# Substitutions in a minibinder against FliS

The site on FliS, a bacterial flagellar secretion chaperone, is a mostly helical surface where aromatic and aliphatic side chains lie among charged ones. A binder has to cover the nonpolar parts closely without leaving nearby charges short of water or partners. No experiment stands behind what follows: structures and binding outcomes are all computational predictions.

Target sequence: MTSNPYTKIKSNSIMTASPQELTLMLYDGAIKFGNQAKVAMMDKDIEKSHNLVMRVLAIIEEFQLTLDKSYEVATGLELMYDYISRKLMEANLTKDPEMLEEAIGFIRDLRNTWKEAMQLTKQGAGTSPTGESISNLTTKAQ

Starting 67-residue minibinder: MSARSSGRPTRAERRRDRRDRRERRRVEELLEELRALVRFLRREADSGDLSDAEFREAFRALFGFPR

Predicted complex (target, then binder):
């Protein structure tokens, strides 16, 4: 595997997308490929469904590999990504569109949570006096 | 334990299904916790306690995205 999904997205969007937008594009890409894989499963197009699920898995794997495990919240995210990855693999093996939809649903929930947070940062920011509440979220476990 | 599937779940498949349901519920709980943290961060950003850069960095750490 020599092609990183983040690398491809960055190349196509280098002039117009912020890092936050690139992340959202990856979530949206995973959902799009997942929905297309679901349709392919229902059409019994085994090769197409497999290739599309593998694209979703590549995106999830990149999220897992780049997760900064020094933060306490990363443990929960790792569990969520691990579950999603296993469901994608199992859905692909069994060609079960309902199992695939469950995995897509969790990806969609994560994407919507990220989108909500992004909208707040576009209001502009004042001075950050302390990070105590943020340290609970972003405190390094080590 | 039979590897064959004849339409009825095997004992191993039932055990896997119960584990999957427990893990799904755990993932749902973690997602709810993540949503609550996002709402908290939104309040901190609205009050000016976080800069845009700090907020983006927190969410990159949360979601495991590269910088």

The binder meets FliS mainly through two helices and the loop after them. Each step alters the working design, the best one so far. Target residues are labelled FliS; all others belong to the binder.

## 1. F55I, R56H, L62I

With F55I, R56H and L62I, all in helix 2, the binder is predicted to bind more strongly than the starting design. I55 keeps the phenylalanine's contact with FliS T121, and H56 joins it where arginine had no steady partner. I62 only grazes FliS V73, which leucine lay against. Better coverage of FliS T121 may explain the gain, and all three are carried forward.

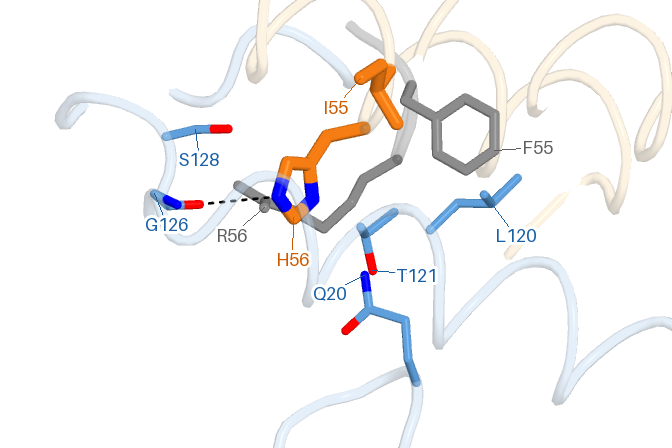
F55I and R56H near FliS L120 and T121, with old side chains gray (overlaid on the new pose), new ones orange and target residues blue. The close-ups each come from a single predicted structure, whose polar contacts are dashed; the text goes by what most predictions agree on, which may be fewer bonds.

## 2. L31Y, F59L

Predicted affinity falls with L31Y and F59L. In helix 1, L31 rests on FliS M80, F106, D109 and L110, while F59 in helix 2 spans FliS Q20, W114, A117, M118 and T121. The variant cannot be placed reliably, so crowding by tyrosine and poorer coverage by leucine are only guesses. Neither is kept.

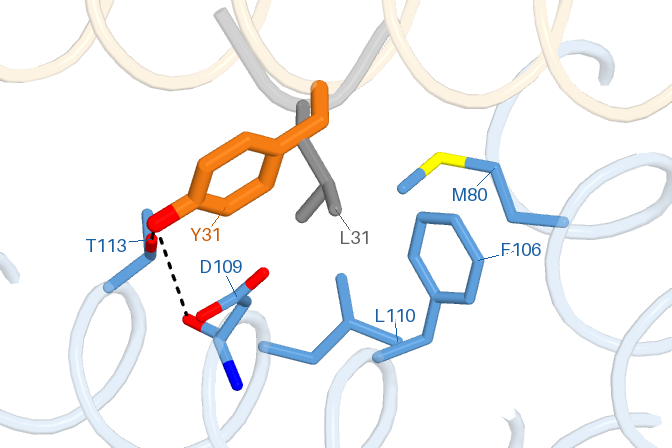
L31Y beside FliS M80, F106, D109 and L110.

## 3. E28L, F65I

The E28L, F65I variant is modelled as a better binder than the working design. Leucine offers FliS F106 a nonpolar neighbor in place of glutamate, plausibly a better match for the ring. In the loop, I65 holds FliS W114 but gives up FliS T23. P66 now meets FliS D68, and R24 leaves FliS F106. Both substitutions are kept.

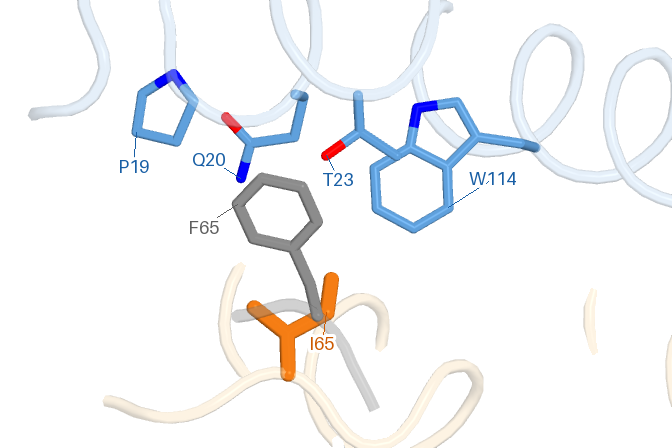
F65I near FliS T23 and W114.

## 4. E23V, L41F, H56V

For E23V, L41F and H56V, computed affinity is far lower than the working design's. Valine cannot form the salt bridge that E23 makes with FliS R86, and the other changes alter the side chains against FliS L120 and T121. With no trustworthy pose, the cause stays uncertain. The set is dropped.

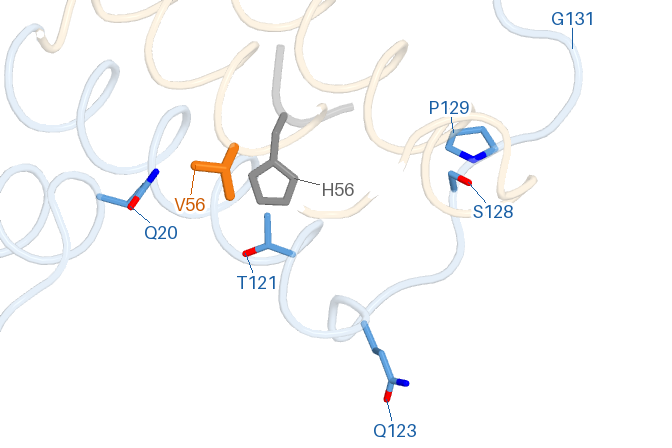
H56V near FliS Q20 and T121.

## 5. A61S, I62L, I65F

Together, A61S, I62L and I65F strongly disfavor binding in the prediction. S61 still lies on FliS Y71, L62 remains marginal, and F65 adds FliS Q20 and T23. Elsewhere, the salt bridge from R42 to FliS E116 disappears, as does P66's contact with FliS D68. These indirect losses may outweigh the ring's wider reach, and nothing is kept.

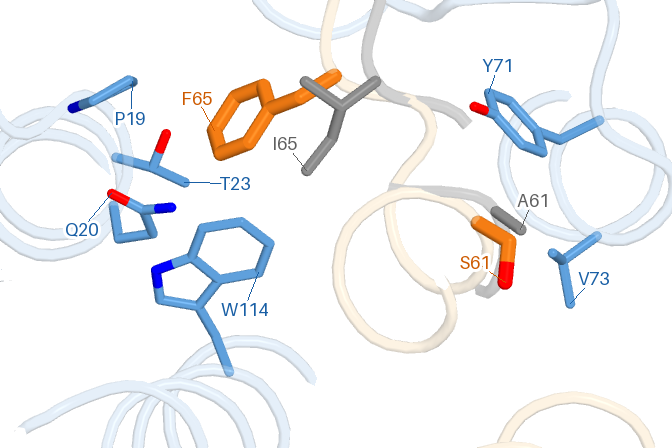
I65F and A61S near FliS Q20, T23, Y71 and W114.

## 6. R35K, A45V

The R35K, A45V variant is predicted to bind more avidly than the working design. K35 keeps a positive charge near FliS D109, and V45 extends helix 1's nonpolar face toward FliS L120, where alanine had no steady contact. These touches are faint and I55 loses FliS L120, so the contacts explain little. Both are carried forward.

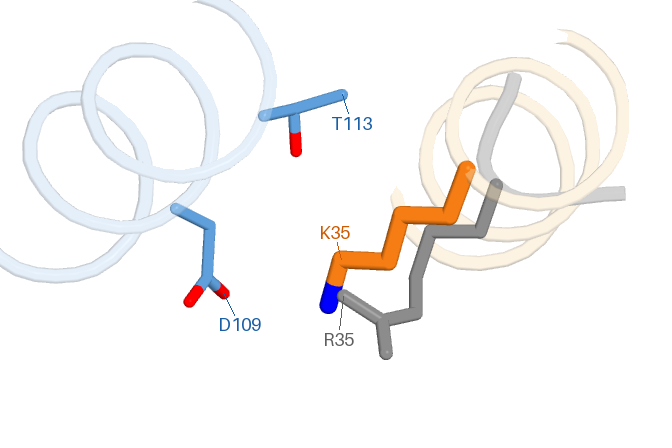
R35K beside FliS D109 and T113.

## 7. V38I, F59H

With V38I and F59H, the binder is predicted to bind much more weakly. The pose shifts, I38 loses FliS T113, and H59 retains only FliS Q20 and A117. A smaller, polar ring probably suits the patch around FliS W114 and M118 poorly, though the longer side chain at 38 may contribute. Both are discarded.

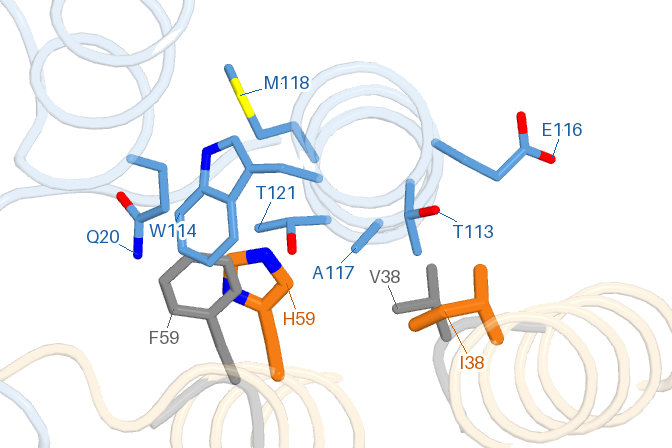
F59H and V38I near FliS T113, W114, A117 and M118.

## 8. R24I, V38L

Predicted affinity drops sharply with R24I and V38L. I24 reaches FliS L79, M80 and F106 but forfeits the salt bridge to FliS E102. L38 trades FliS T113 and E116 for FliS L120. In the shifted pose, D17 pairs with FliS R86 and K87 in place of E23 and D20. The added nonpolar contact seems not to repay this rearrangement, and the working design stands.

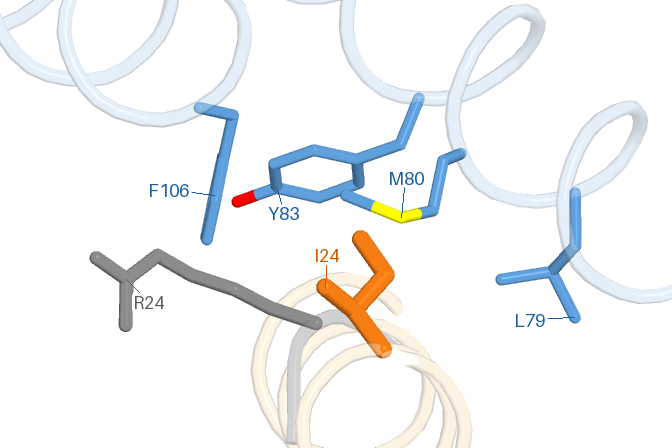
R24I near FliS L79, M80, Y83 and F106, with the old binder overlaid on the new pose.

## 9. V38A, I55V, F59M

The V38A, I55V, F59M variant is modelled as a far worse binder. A38 touches only FliS A117, V55 leaves FliS T121, and M59 loses FliS Q20 and T121. The binder shifts, gaining some contacts but pulling L41 off FliS L120 and H56 off FliS T121. Trimming three neighbors probably leaves this end underfilled. None is kept.

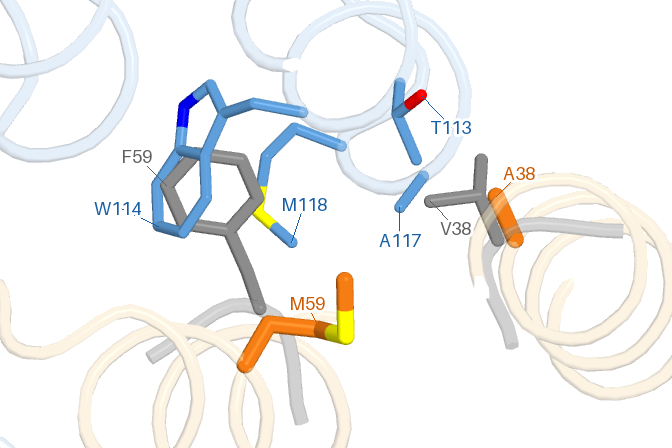
F59M and V38A near FliS T113, W114, A117 and M118, with the old binder overlaid on the new pose.

## 10. E23I, H56L, R60I

For E23I, H56L and R60I, computed affinity is much lower. I23 stays on FliS Y83 but cannot pair with FliS R86. L56 only skims FliS T121, I60 loses arginine's faint touch on FliS Y71, and E57's hydrogen bond to that tyrosine goes. Lost polar interactions are a plausible cause. The set is dropped.

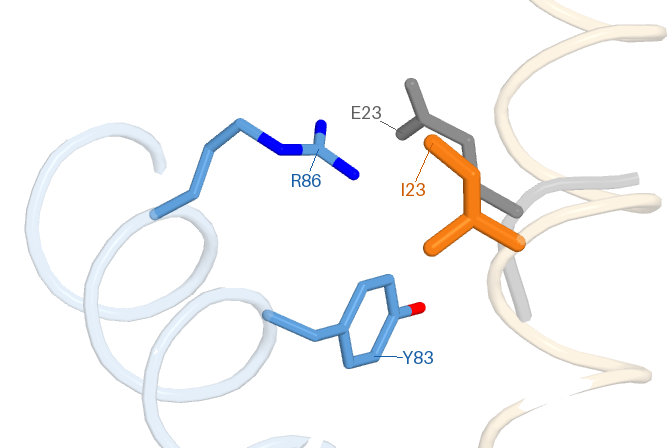
E23I beside FliS Y83 and R86.

## 11. L28F, L34N, F63V

Combined, L28F, L34N and F63V strongly disfavor predicted binding. F28 meets FliS F106 as leucine does. Polar N34 hardly reaches FliS T113, and V63 keeps FliS W114 but loses FliS T113 and A117. Uncovering the middle of the site is the likeliest cost, and the working design is unchanged.

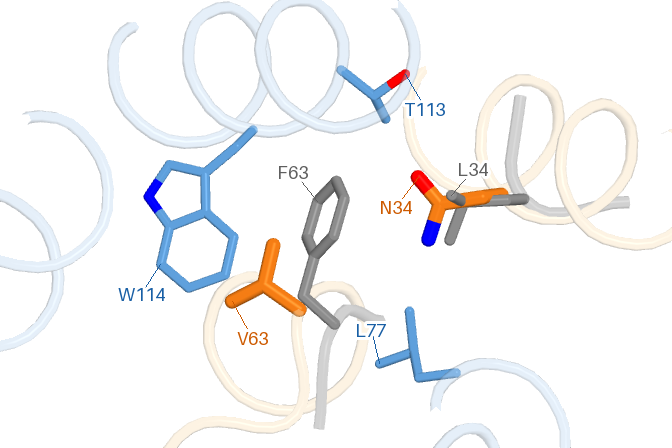
F63V and L34N near FliS L77, T113 and W114.

## 12. L28I, L31Q, R60M

The L28I, L31Q, R60M variant is predicted to bind less avidly. I28 and M60 preserve their predecessors' contacts. Q31 leaves FliS D109 for FliS M80 and F106, hydrogen bonding to the latter's backbone, which may not repay burying an amide. H56 also loses FliS T121, and E57 its bond to FliS Y71. All three are discarded.

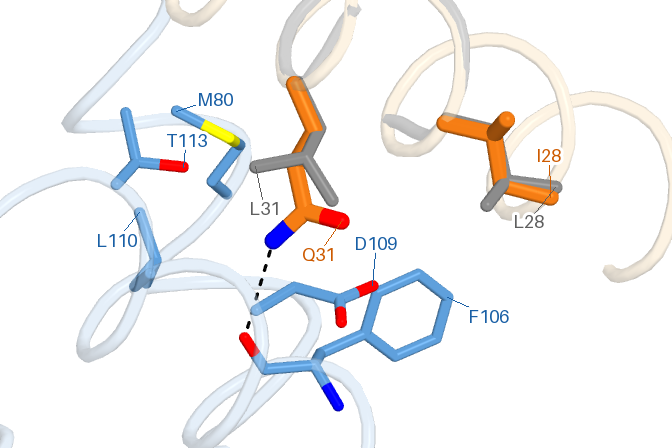
L31Q and L28I near FliS M80, F106 and D109.

## 13. R24N, V27A, L30V

With R24N, V27A and L30V, the binder is predicted to bind more strongly. N24 replaces the salt bridge to FliS E102 with hydrogen bonds to FliS Y83 and E102. A27 keeps FliS M80, Y83 and F106, while V30 exchanges FliS L79 for FliS L77. L31 gains FliS M80 and F106, and K35 settles against FliS D109, suggesting that smaller side chains let helix 1 sit closer. All three are carried forward.

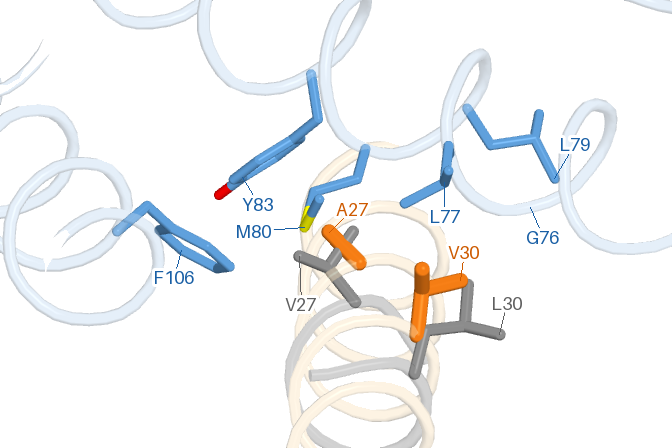
V27A and L30V near FliS G76, L77, M80, Y83 and F106.

## 14. L28Y, K35E

Predicted affinity declines with L28Y and K35E. Y28 adds FliS Y83 and a hydrogen bond to FliS E102, but N24 loses its own bond there and A27 leaves FliS M80. E35 lies on FliS T113, and the charge reversal removes the salt bridge to FliS D109. Either change could be responsible, and neither is kept.

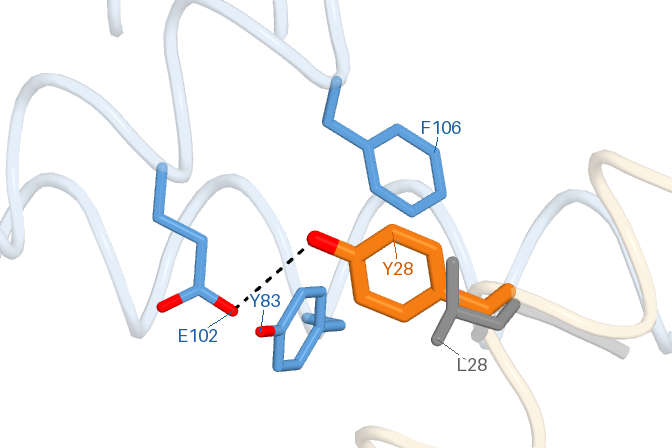
L28Y beside FliS Y83, E102 and F106.

## 15. M1S, N24R, R67Q

The M1S, N24R, R67Q variant is modelled as about as good a binder as the working design. Neither terminal position contacts FliS steadily, before or after. R24 lies on FliS Y83 without asparagine's hydrogen bonds, which suggests that those bonds are dispensable and that step 13 owes more to positions 27 and 30. The working design stays.

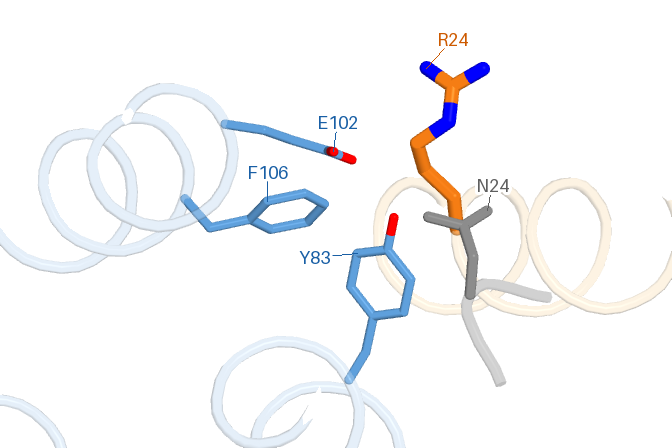
N24R beside FliS Y83, E102 and F106.

## 16. N24K, R26W, R60M

For N24K, R26W and R60M, computed affinity is lower. K24 forms a salt bridge with FliS E102, W26 rests on FliS L79 as arginine does, and M60 stays peripheral. Although H56 loses FliS T121, the contacts give no clear explanation. The set is dropped.

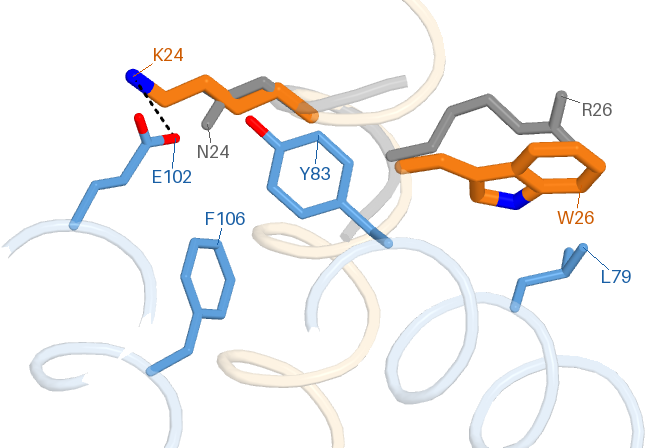
N24K and R26W near FliS L79, Y83 and E102.

## 17. E23Y, F59I, P66L

Together, E23Y, F59I and P66L disfavor binding in the model. Y23 touches FliS Y83 and R86 without a salt bridge, and I59 loses FliS Q20 and T121. L66 gains a backbone hydrogen bond to FliS T66, impossible for proline's nitrogen, but this apparently fails to offset the losses. Nothing is kept.

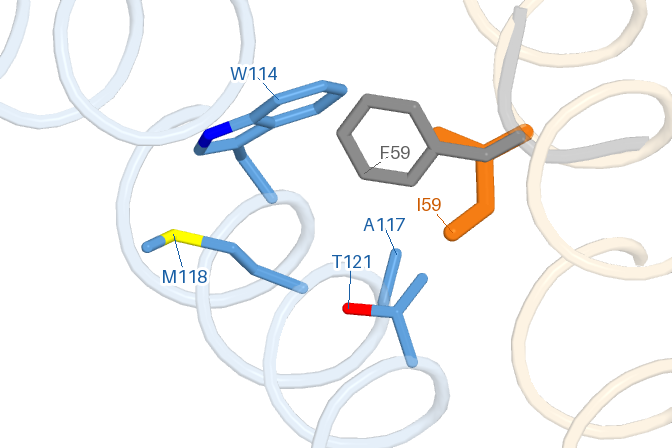
F59I near FliS W114, A117 and T121, with the old binder overlaid on the new pose.

## 18. D20E, R26Q

The D20E, R26Q variant is expected to bind about as well as the working design. E20 leaves a negative charge near FliS E90, so any repulsion persists. Q26 loses FliS L79 at no evident cost, suggesting that this edge contact matters little. Neither is adopted.

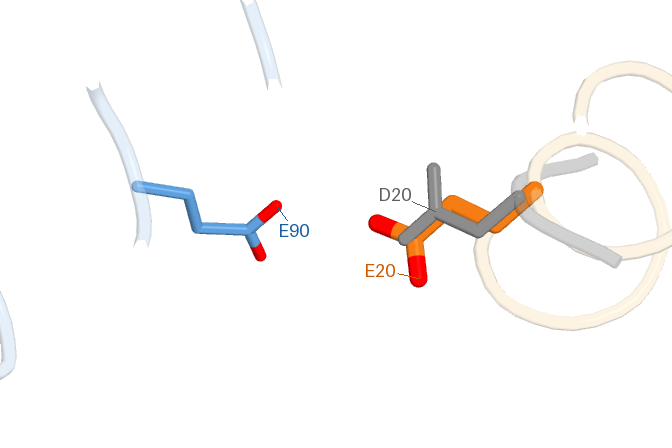
D20E beside FliS E90.

## The resulting design

The best design comes from step 13 and is predicted to bind far better than the start, with a confidently modelled interface. It carries R24N, V27A, E28L, L30V, R35K, A45V, F55I, R56H, L62I and F65I.

Final sequence: MSARSSGRPTRAERRRDRRDRRENRRALEVLEELKALVRFLRREVDSGDLSDAEIHEAFRAIFGIPR

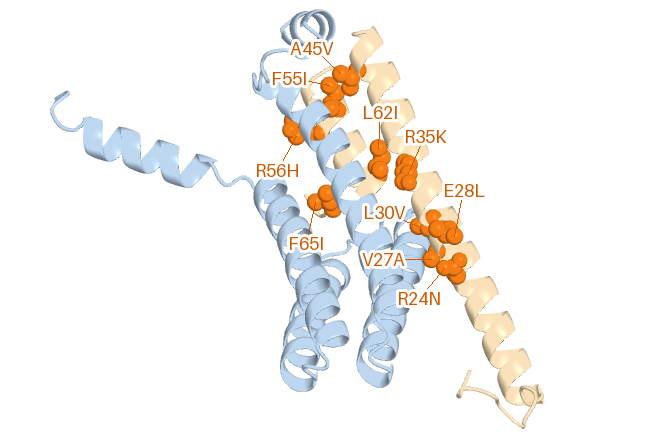
The final complex, with FliS pale blue, the binder pale orange and side chains that differ from the start as orange spheres.

## What FliS wants from a binder

Because substitutions came in groups, preferences at single positions are inferences. Along helix 1, the predictions favor small A27 and V30 against FliS M80, leucines at 28 and 31 on FliS F106, L34 on FliS T113, and valine rather than a larger or smaller residue at 38, over FliS A117. L41 and V45 cover FliS L120. From helix 2 and the loop, they favor phenylalanines at 59 and 63 with I65 around FliS W114, and I55 and H56 at FliS T121.

Complementary charges border this nonpolar strip: E23 with FliS R86, K35 with FliS D109, and R42 with FliS E116. Position 24 accepts asparagine or arginine, and the termini and positions 20 and 26 tolerate some change.

Every variant that replaces E23, L31, V38 or F59 is predicted to bind worse. The predictions also argue against polar side chains in the core, reversing the charge at 35, and adding hydrophobic bulk at the expense of polar pairings.